# Fitting a minibinder to a subtilisin inhibitor-like protein

A tyrosine, with its broad ring and hydroxyl tip, lies between an aspartate and a glutamate on one strand of our target, a subtilisin inhibitor-like protein from Prauserella shujinwangii. Neighboring strands and loops complete the site offered to a helical, 63-residue minibinder.

Target sequence: MNRRRVAAVTSAVLSTLALAAPAGAEARTGAPWGCAVDVYYEVDAHGYVTGYPAAVCGGRGSAQYVYIKITASITRDAAAFLDSSDTSYVKDAPYGPGTYPGIGVRARKLAGRQEFCTHVDLRWALGGPAQSTHGKACARY

Starting binder: MDELIERVERLAPDEQDRHAARYFIFKWRRGRLTAREVARDLKRNFKDPAAAEELIRLLNEHA

In silico complex, binder last:
């Protein structure tokens, strides 16, 4: 089976289409010209579930300084945080809207189905005071 | 497709760049970002500019 010209044996990667609307989608409406949370899930062949966070930033920026910090962590079935990551973008350059991906967080899948949630805290300053947005996106595997 | 991800991951020594590449490739495949949007964001955000240019080249070849 070819790697996916078609959706057939998606090796679970395209099961991301069955993901519930991530909590990050709701967070995207919190800052019209700022940053919102997005999470993409992947299940690899070794049984790890990875949540890839991103800051999706919009609006019309003319700021000469960009700071974006992405702090992510992942839980399985609401247990303790199993992995965490920090990603920073610090630019002495004009802001432009776009996507700022962060380092993914992963957890081993256990037997059966579990709920994995990626918890993301975005902190950004686009030429003004720092702002914060929190998002959570969950998927079952 | 697996080849695309594998090539970029071999070319990008920084973990942040490797994870960003995977994020962008999956969004591009799903039609959520165009190749032009990916190229713009890679040029601004990648730590390794050579890896960014190679990913952009590969995406244009597969578009």
């Amino acid at each position: 089976m070819n790697r996916r010209r078609v959706a057939a044996v998606t090796s679970a990667v395209l099961s991301t289409l069955a993901l519930a609307a991530p909590a990050g989608a709701e967070a995207r409406t919190g800052a019209p010209w700022g940053c919102a949370v997005d999470v993409y899930y992947e299940v690899d062949a070794h049984g790890y579930v990875t949540g890839y966070p991103a800051a999706v930033c919009g609006g019309r920026g003319s700021a000469q300084y960009v700071y974006i910090k992405i702090t992510a962590s992942i839980t399985r079935d609401a247990a303790a945080f199993l992995d965490s990551s920090d990603t920073s973008y610090v630019k002495d350059a004009p802001y432009g809207p776009g996507t700022y991906p962060g380092i993914g967080v992963r957890a081993r899948k256990l037997a059966g189905r579990q709920e994995f949630c990626t918890h993301v805290d975005l902190r950004w300053a686009l030429g003004g005071p720092a702002q914060s947005t929190h998002g959570k996106a969950c998927a079952r595997y | 497709m697996d080849e695309l991800i594998e090539r970029v991951e071999r070319l990008a020594p920084d973990e942040q760049d490797r994870h960003a590449a995977r994020y962008f490739i999956f969004k591009w495949r799903r039609g959520r970002l165009t190749a032009r949007e990916v190229a713009r964001d890679l040029k601004r955000n990648f730590k390794d500019p050579a890896a960014a240019e190679e990913l952009i080249r590969l995406l244009n070849e597969h578009a």

All structures and outcomes here are predicted by a model, and real binding may differ. Mutations are always in the binder, and each mutant is compared with its parent, the best design so far.

## F26L, K27A, L33R and R44K

Problem: What happens when F26L and K27A in helix 2 accompany L33R in a loop and R44K in helix 3?

Solution: The mutant ranks better and becomes the parent. L26 stays against target Y40 and trades target E42 for Y52. A27 gives up a salt bridge with target D38 to rest on Y40, while R33 hydrogen-bonds to target T99. K44 keeps its bonds to target K91 and P97 but loses G96. Binder R30 and R32 also gain hydrogen bonds, so no single mutation can claim the credit.

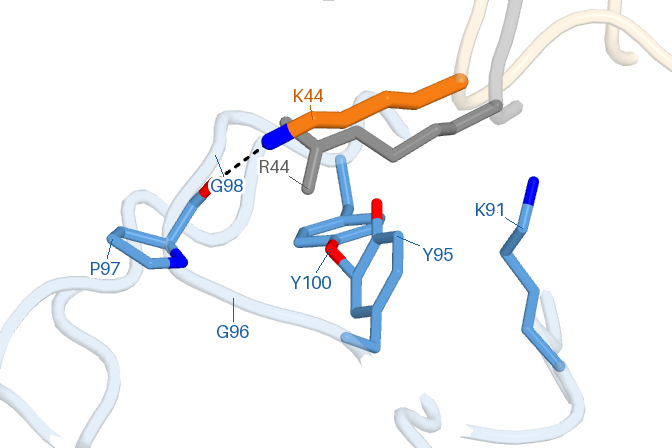
R44K near target K91, G96 and P97, with the old side chain gray, the new one orange and target residues blue. Dashes in these pictures mark polar contacts in a single prediction; the text counts only contacts that most of the models share.

## A20L, D41N, K44Q and N45W

Problem: How does A20L in helix 2 fare with D41N, K44Q and N45W in helix 3?

Solution: It ranks far worse. L20 reaches target Y89 and W45 reaches target K91, but position 44 loses its hydrogen bonds and position 45 its bond to the target's T99 backbone. Added bulk may be a poor substitute for these polar links.

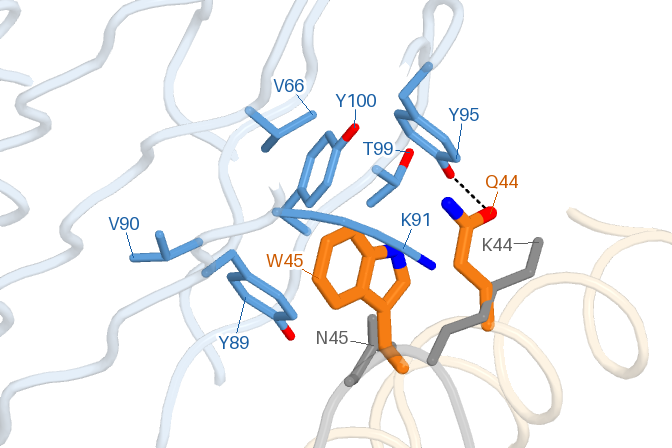
N45W and K44Q near target Y89, K91 and Y100.

## Q16M, L26V, R33Q and N45Y

Problem: Do Q16M, L26V, R33Q and N45Y, spread from helix 2 to helix 3, improve the parent?

Solution: No, the mutant ranks far worse, and the model cannot place it reliably. In the parent these positions meet target T87, Y40, T99 and Y89, respectively, so much of the interface changes at once.

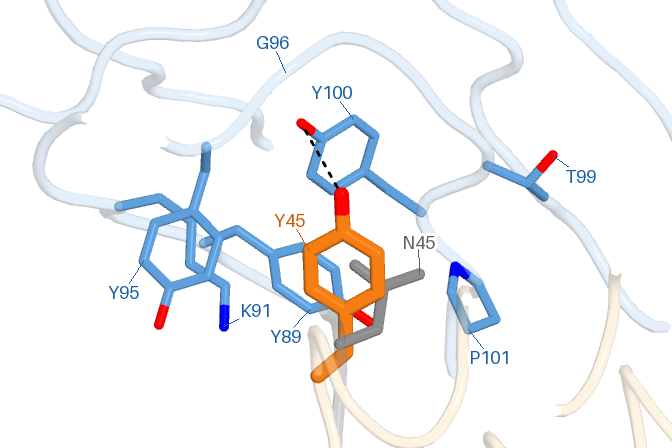
N45Y near target Y89, T99 and Y100.

## A20K, R22H, L26V and N45D

Problem: What follows from combining A20K, R22H and L26V in helix 2 with N45D?

Solution: This combination ranks far worse, with an uncertain binding position. Histidine is short and mostly neutral, so it probably cannot replace R22's salt bridge with target E42. A20K also introduces charge where alanine touched the nonpolar target P101.

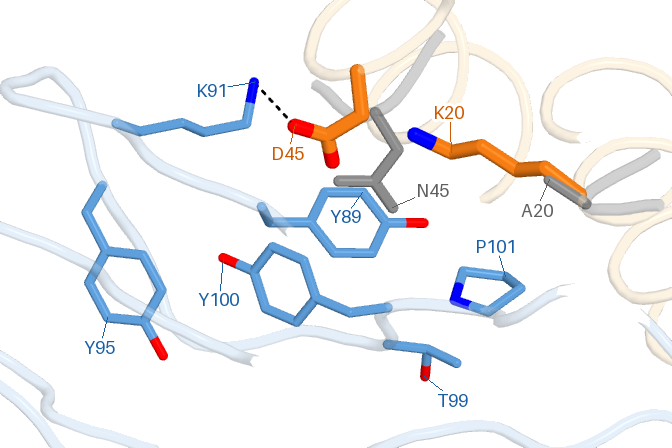
N45D and A20K near target Y89, T99 and P101.

## I5L

Problem: Does I5L, alone in helix 1, matter?

Solution: The mutant ranks about the same, so the parent stays. Isoleucine has no lasting target contact, and leucine only grazes target E42.

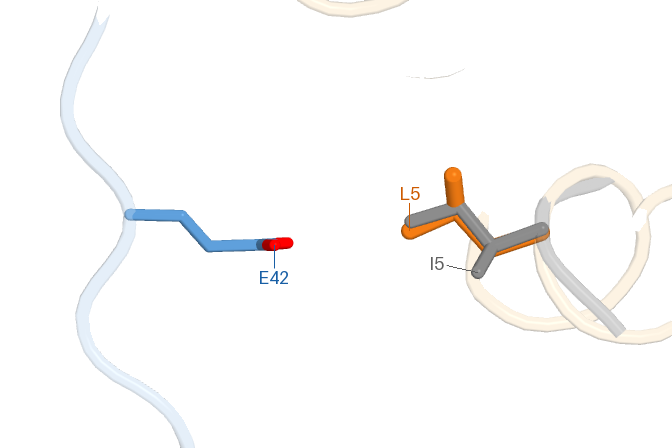
I5L near target E42, with the old binder laid onto the new pose.

## H19Y, Y23I, R30L and N45V

Problem: What do H19Y, Y23I and R30L in helix 2 do alongside N45V?

Solution: They leave the design ranking about level with the parent, which is retained. The replaced side chains lose hydrogen bonds to target G104, D38, Y41 and T99, respectively. However, the binder shifts, the replacements keep nonpolar contacts, and binder R32 forms a salt bridge with target D38, which together may compensate.

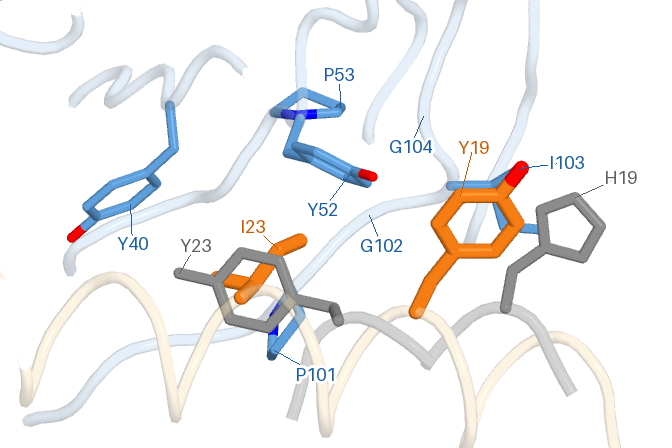
Y23I and H19Y near target Y40, Y52, P101 and I103.

## Q16N, H19D, R22P and N45D

Problem: Can helix 2 accept Q16N, H19D and R22P, together with N45D?

Solution: The result ranks far worse, and no dependable complex emerges. Proline tends to disrupt helices and cannot pair with target E42. Aspartate also seems ill-suited to replace H19 against target Y52 and I103.

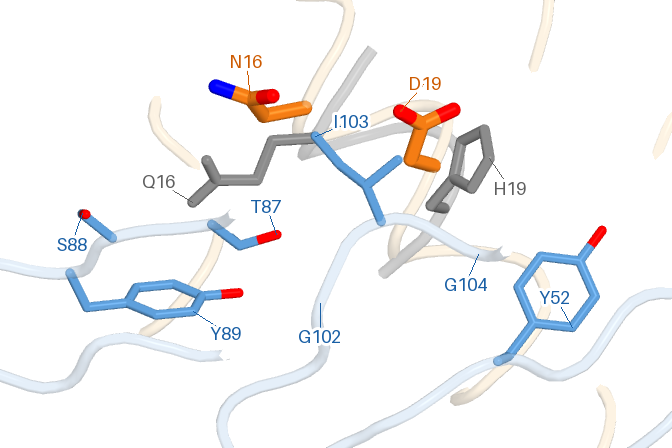
H19D and Q16N near target Y52, T87 and I103, with the mutant laid onto the parent's pose.

## Q16N, R22A, R30L and N45Q

Problem: Where do Q16N, R22A and R30L in helix 2, plus N45Q, leave the design?

Solution: It ranks far worse, with its placement unresolved. R22A removes the charge facing target E42. R30L already appeared in a level-ranking mutant, so suspicion falls more on the other mutations.

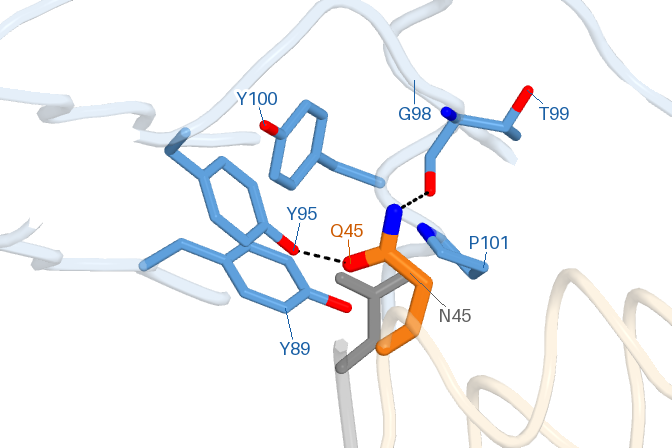
N45Q near target Y89, T99 and Y100.

## R30L, R32T, R33D and N45Y

Problem: What if R30L, the loop mutations R32T and R33D, and N45Y come together?

Solution: This mutant ranks far worse and finds no convincing pose. The parent's arginines hydrogen-bond to target Y41, Y40 and T99, and the shorter replacements may not reach. N45Y could also contribute.

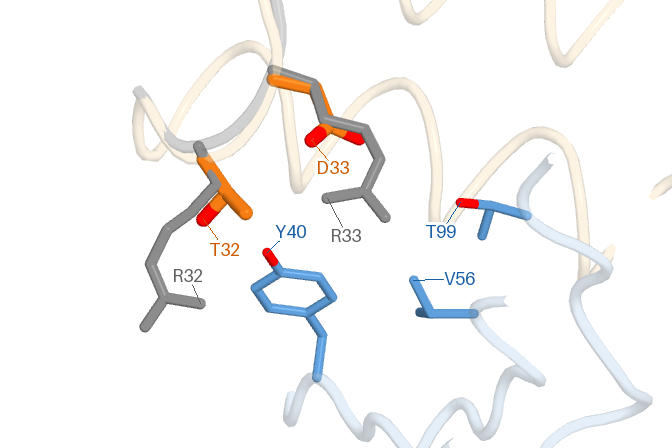
R32T and R33D near target Y40, V56 and T99, with the mutant laid onto the parent's pose.

## I5L, E9D, R22K and R32K

Problem: How do I5L and E9D in helix 1 combine with R22K and R32K?

Solution: Together they rank better, giving a new parent. L5 rests against target E42, and K22 preserves the salt bridge to it. K32 still touches target Y40 but loses its hydrogen bond, while D9 has no stable target contact. I5L made little difference alone, and these contacts do not clearly explain the gain.

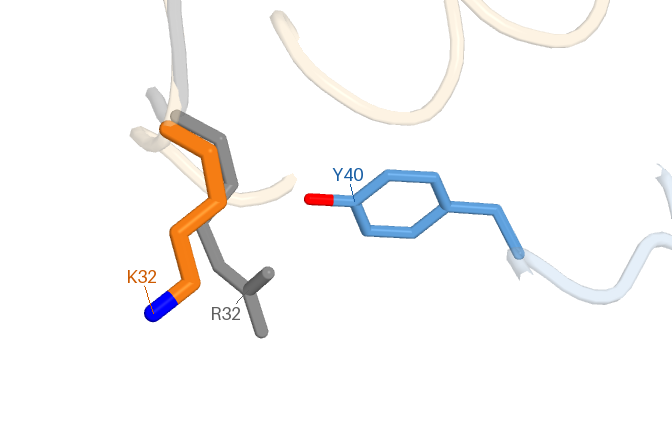
R32K beside target Y40.

## Y23F

Problem: Does Y23F, which removes a hydroxyl in helix 2, change anything?

Solution: The mutant ranks about equal and is not kept. The hydrogen bond to target D38 disappears, but the ring still meets target Y40, Y52, A54, T99 and P101, and adds P53. Packing appears to matter more here than the hydroxyl.

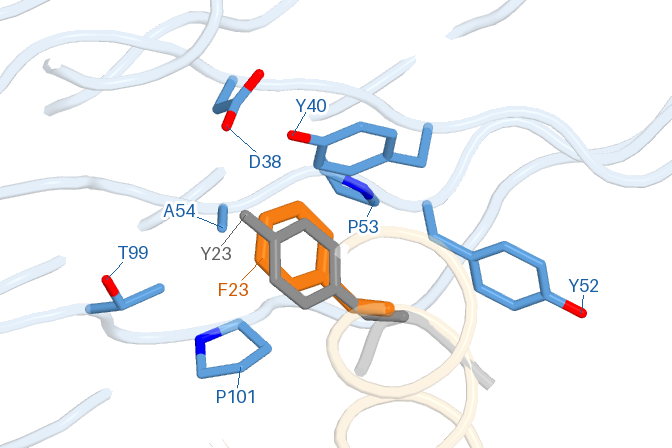
Y23F among target D38, Y40, Y52 and P101.

## F46L

Problem: What is the effect of F46L, in the loop after helix 3?

Solution: It ranks better and is carried forward. Neither side chain consistently touches the target, so the contacts offer no explanation.

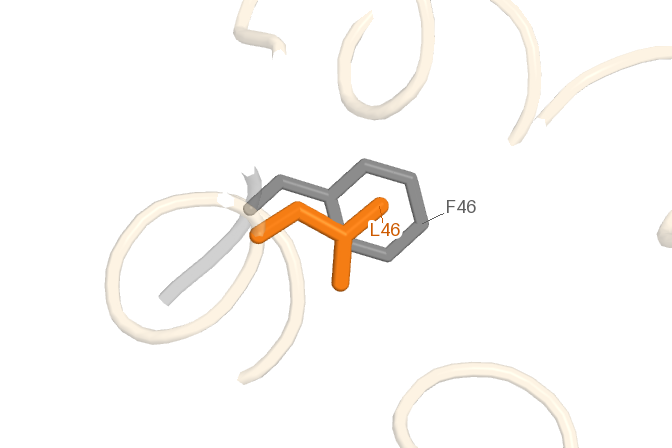
F46L, with no target residue close enough to draw.

## A27Y

Problem: How does the design respond to A27Y in helix 2?

Solution: The mutant ranks far worse. Tyrosine keeps the contact with target Y40, reaches target R3 and hydrogen-bonds to target D38. Elsewhere, contacts rearrange: binder L5 leaves target E42, and binder Y23 leaves target Y52. The large ring may unsettle a helix that sits closely with alanine.

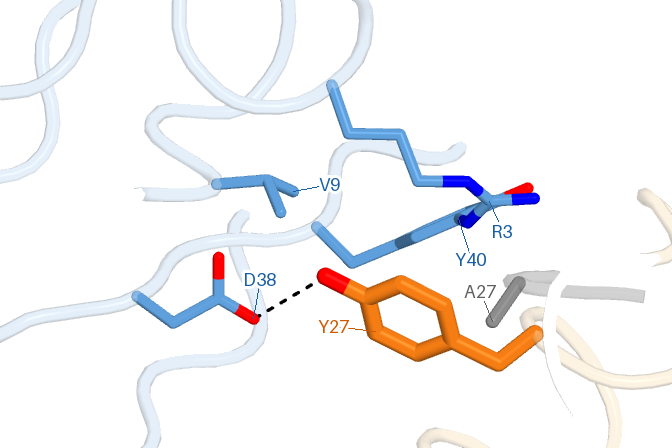
A27Y near target R3, D38 and Y40.

## M1W, A20M, K22I and R30I

Problem: What comes of M1W at the N-terminus with A20M, K22I and R30I in helix 2?

Solution: The design ranks far worse. W1 and M20 find new contacts, but I22 loses the salt bridge to target E42 and I30 the bond to the target's Y41 backbone. The binder shifts, bringing its D2 near target D44, where like charges may repel.

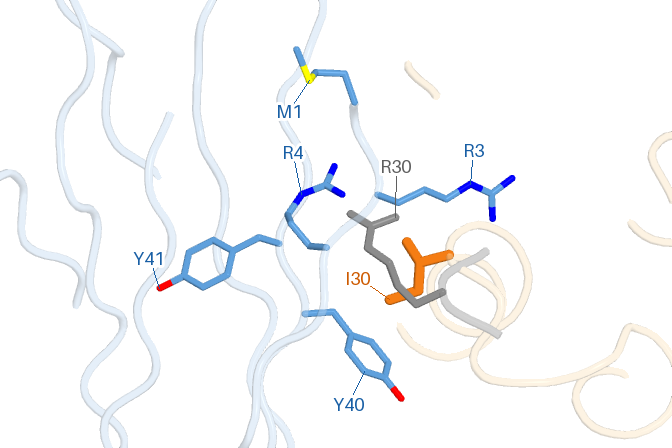
R30I near target Y40 and Y41.

## L5V, K32L, R33H and N45Y

Problem: How does L5V fare with the loop mutations K32L and R33H, plus N45Y?

Solution: It ranks far worse. V5 only brushes target E42, L32 stays on target Y40, and H33 loses the hydrogen bond to target T99. Y45 gains contacts with target P94 and Y100 and bonds to the T99 backbone, evidently without rescuing the mutant.

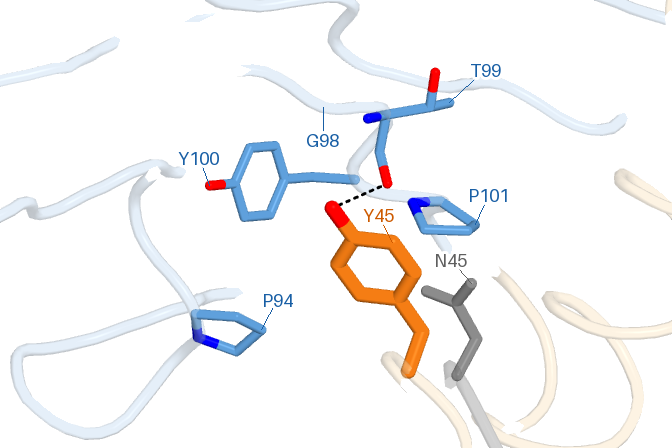
N45Y near target P94, T99 and Y100.

## K44R

Problem: Does K44R, restoring the original arginine in helix 3, make a difference?

Solution: The two rank about the same, and lysine stays. In this parent, either side chain only skims target P97 and G98.

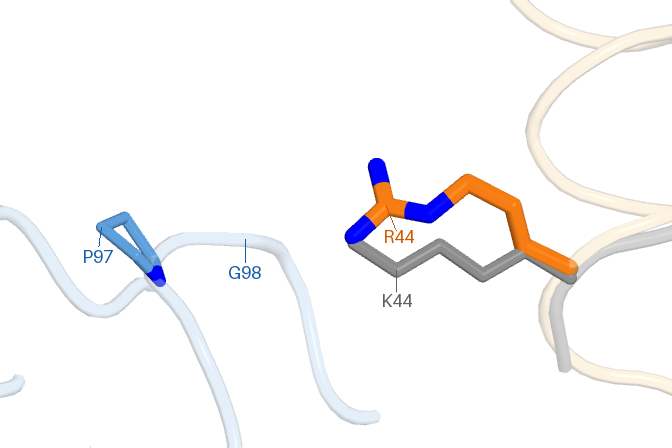
K44R near target P97 and G98.

## What the predictions favor

The best design is the F46L mutant, which also carries I5L, E9D, R22K, F26L, K27A, R32K, L33R and R44K. It ranks far better than the start, with a confidently predicted interface.

Final binder: MDELLERVDRLAPDEQDRHAAKYFILAWRRGKRTAREVARDLKKNLKDPAAAEELIRLLNEHA

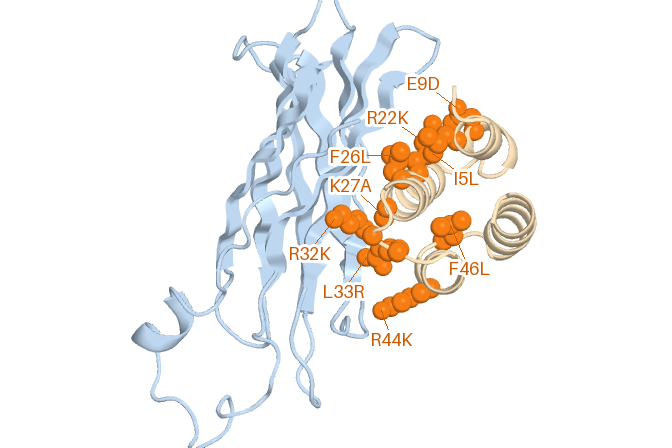
The final complex, with the target pale blue, the binder pale orange and side chains that differ from the start as orange spheres.

Helix 2 carries most of the modelled interface. Binder H19 lies against target Y52 and I103, A20 and F24 cover target P101, and L26, A27, R30 and K32 surround target Y40. Between these patches, binder position 23 suits a hydrophobic side chain, with or without a hydroxyl.

The predictions favor lysine or arginine at binder position 22, facing target E42, and arginine at 33, bonding to target T99. They also favor alanine at 20 and leucine at 26, though all these preferences rest on combined mutations. Single mutations support leucine over phenylalanine at 46 and alanine over tyrosine at 27.

On this evidence, avoid proline in helix 2 and be wary of replacing binder N45, where only valine appears in a mutant that holds its rank. Above all, avoid bulk at binder position 27, where extra contacts come with a far worse prediction.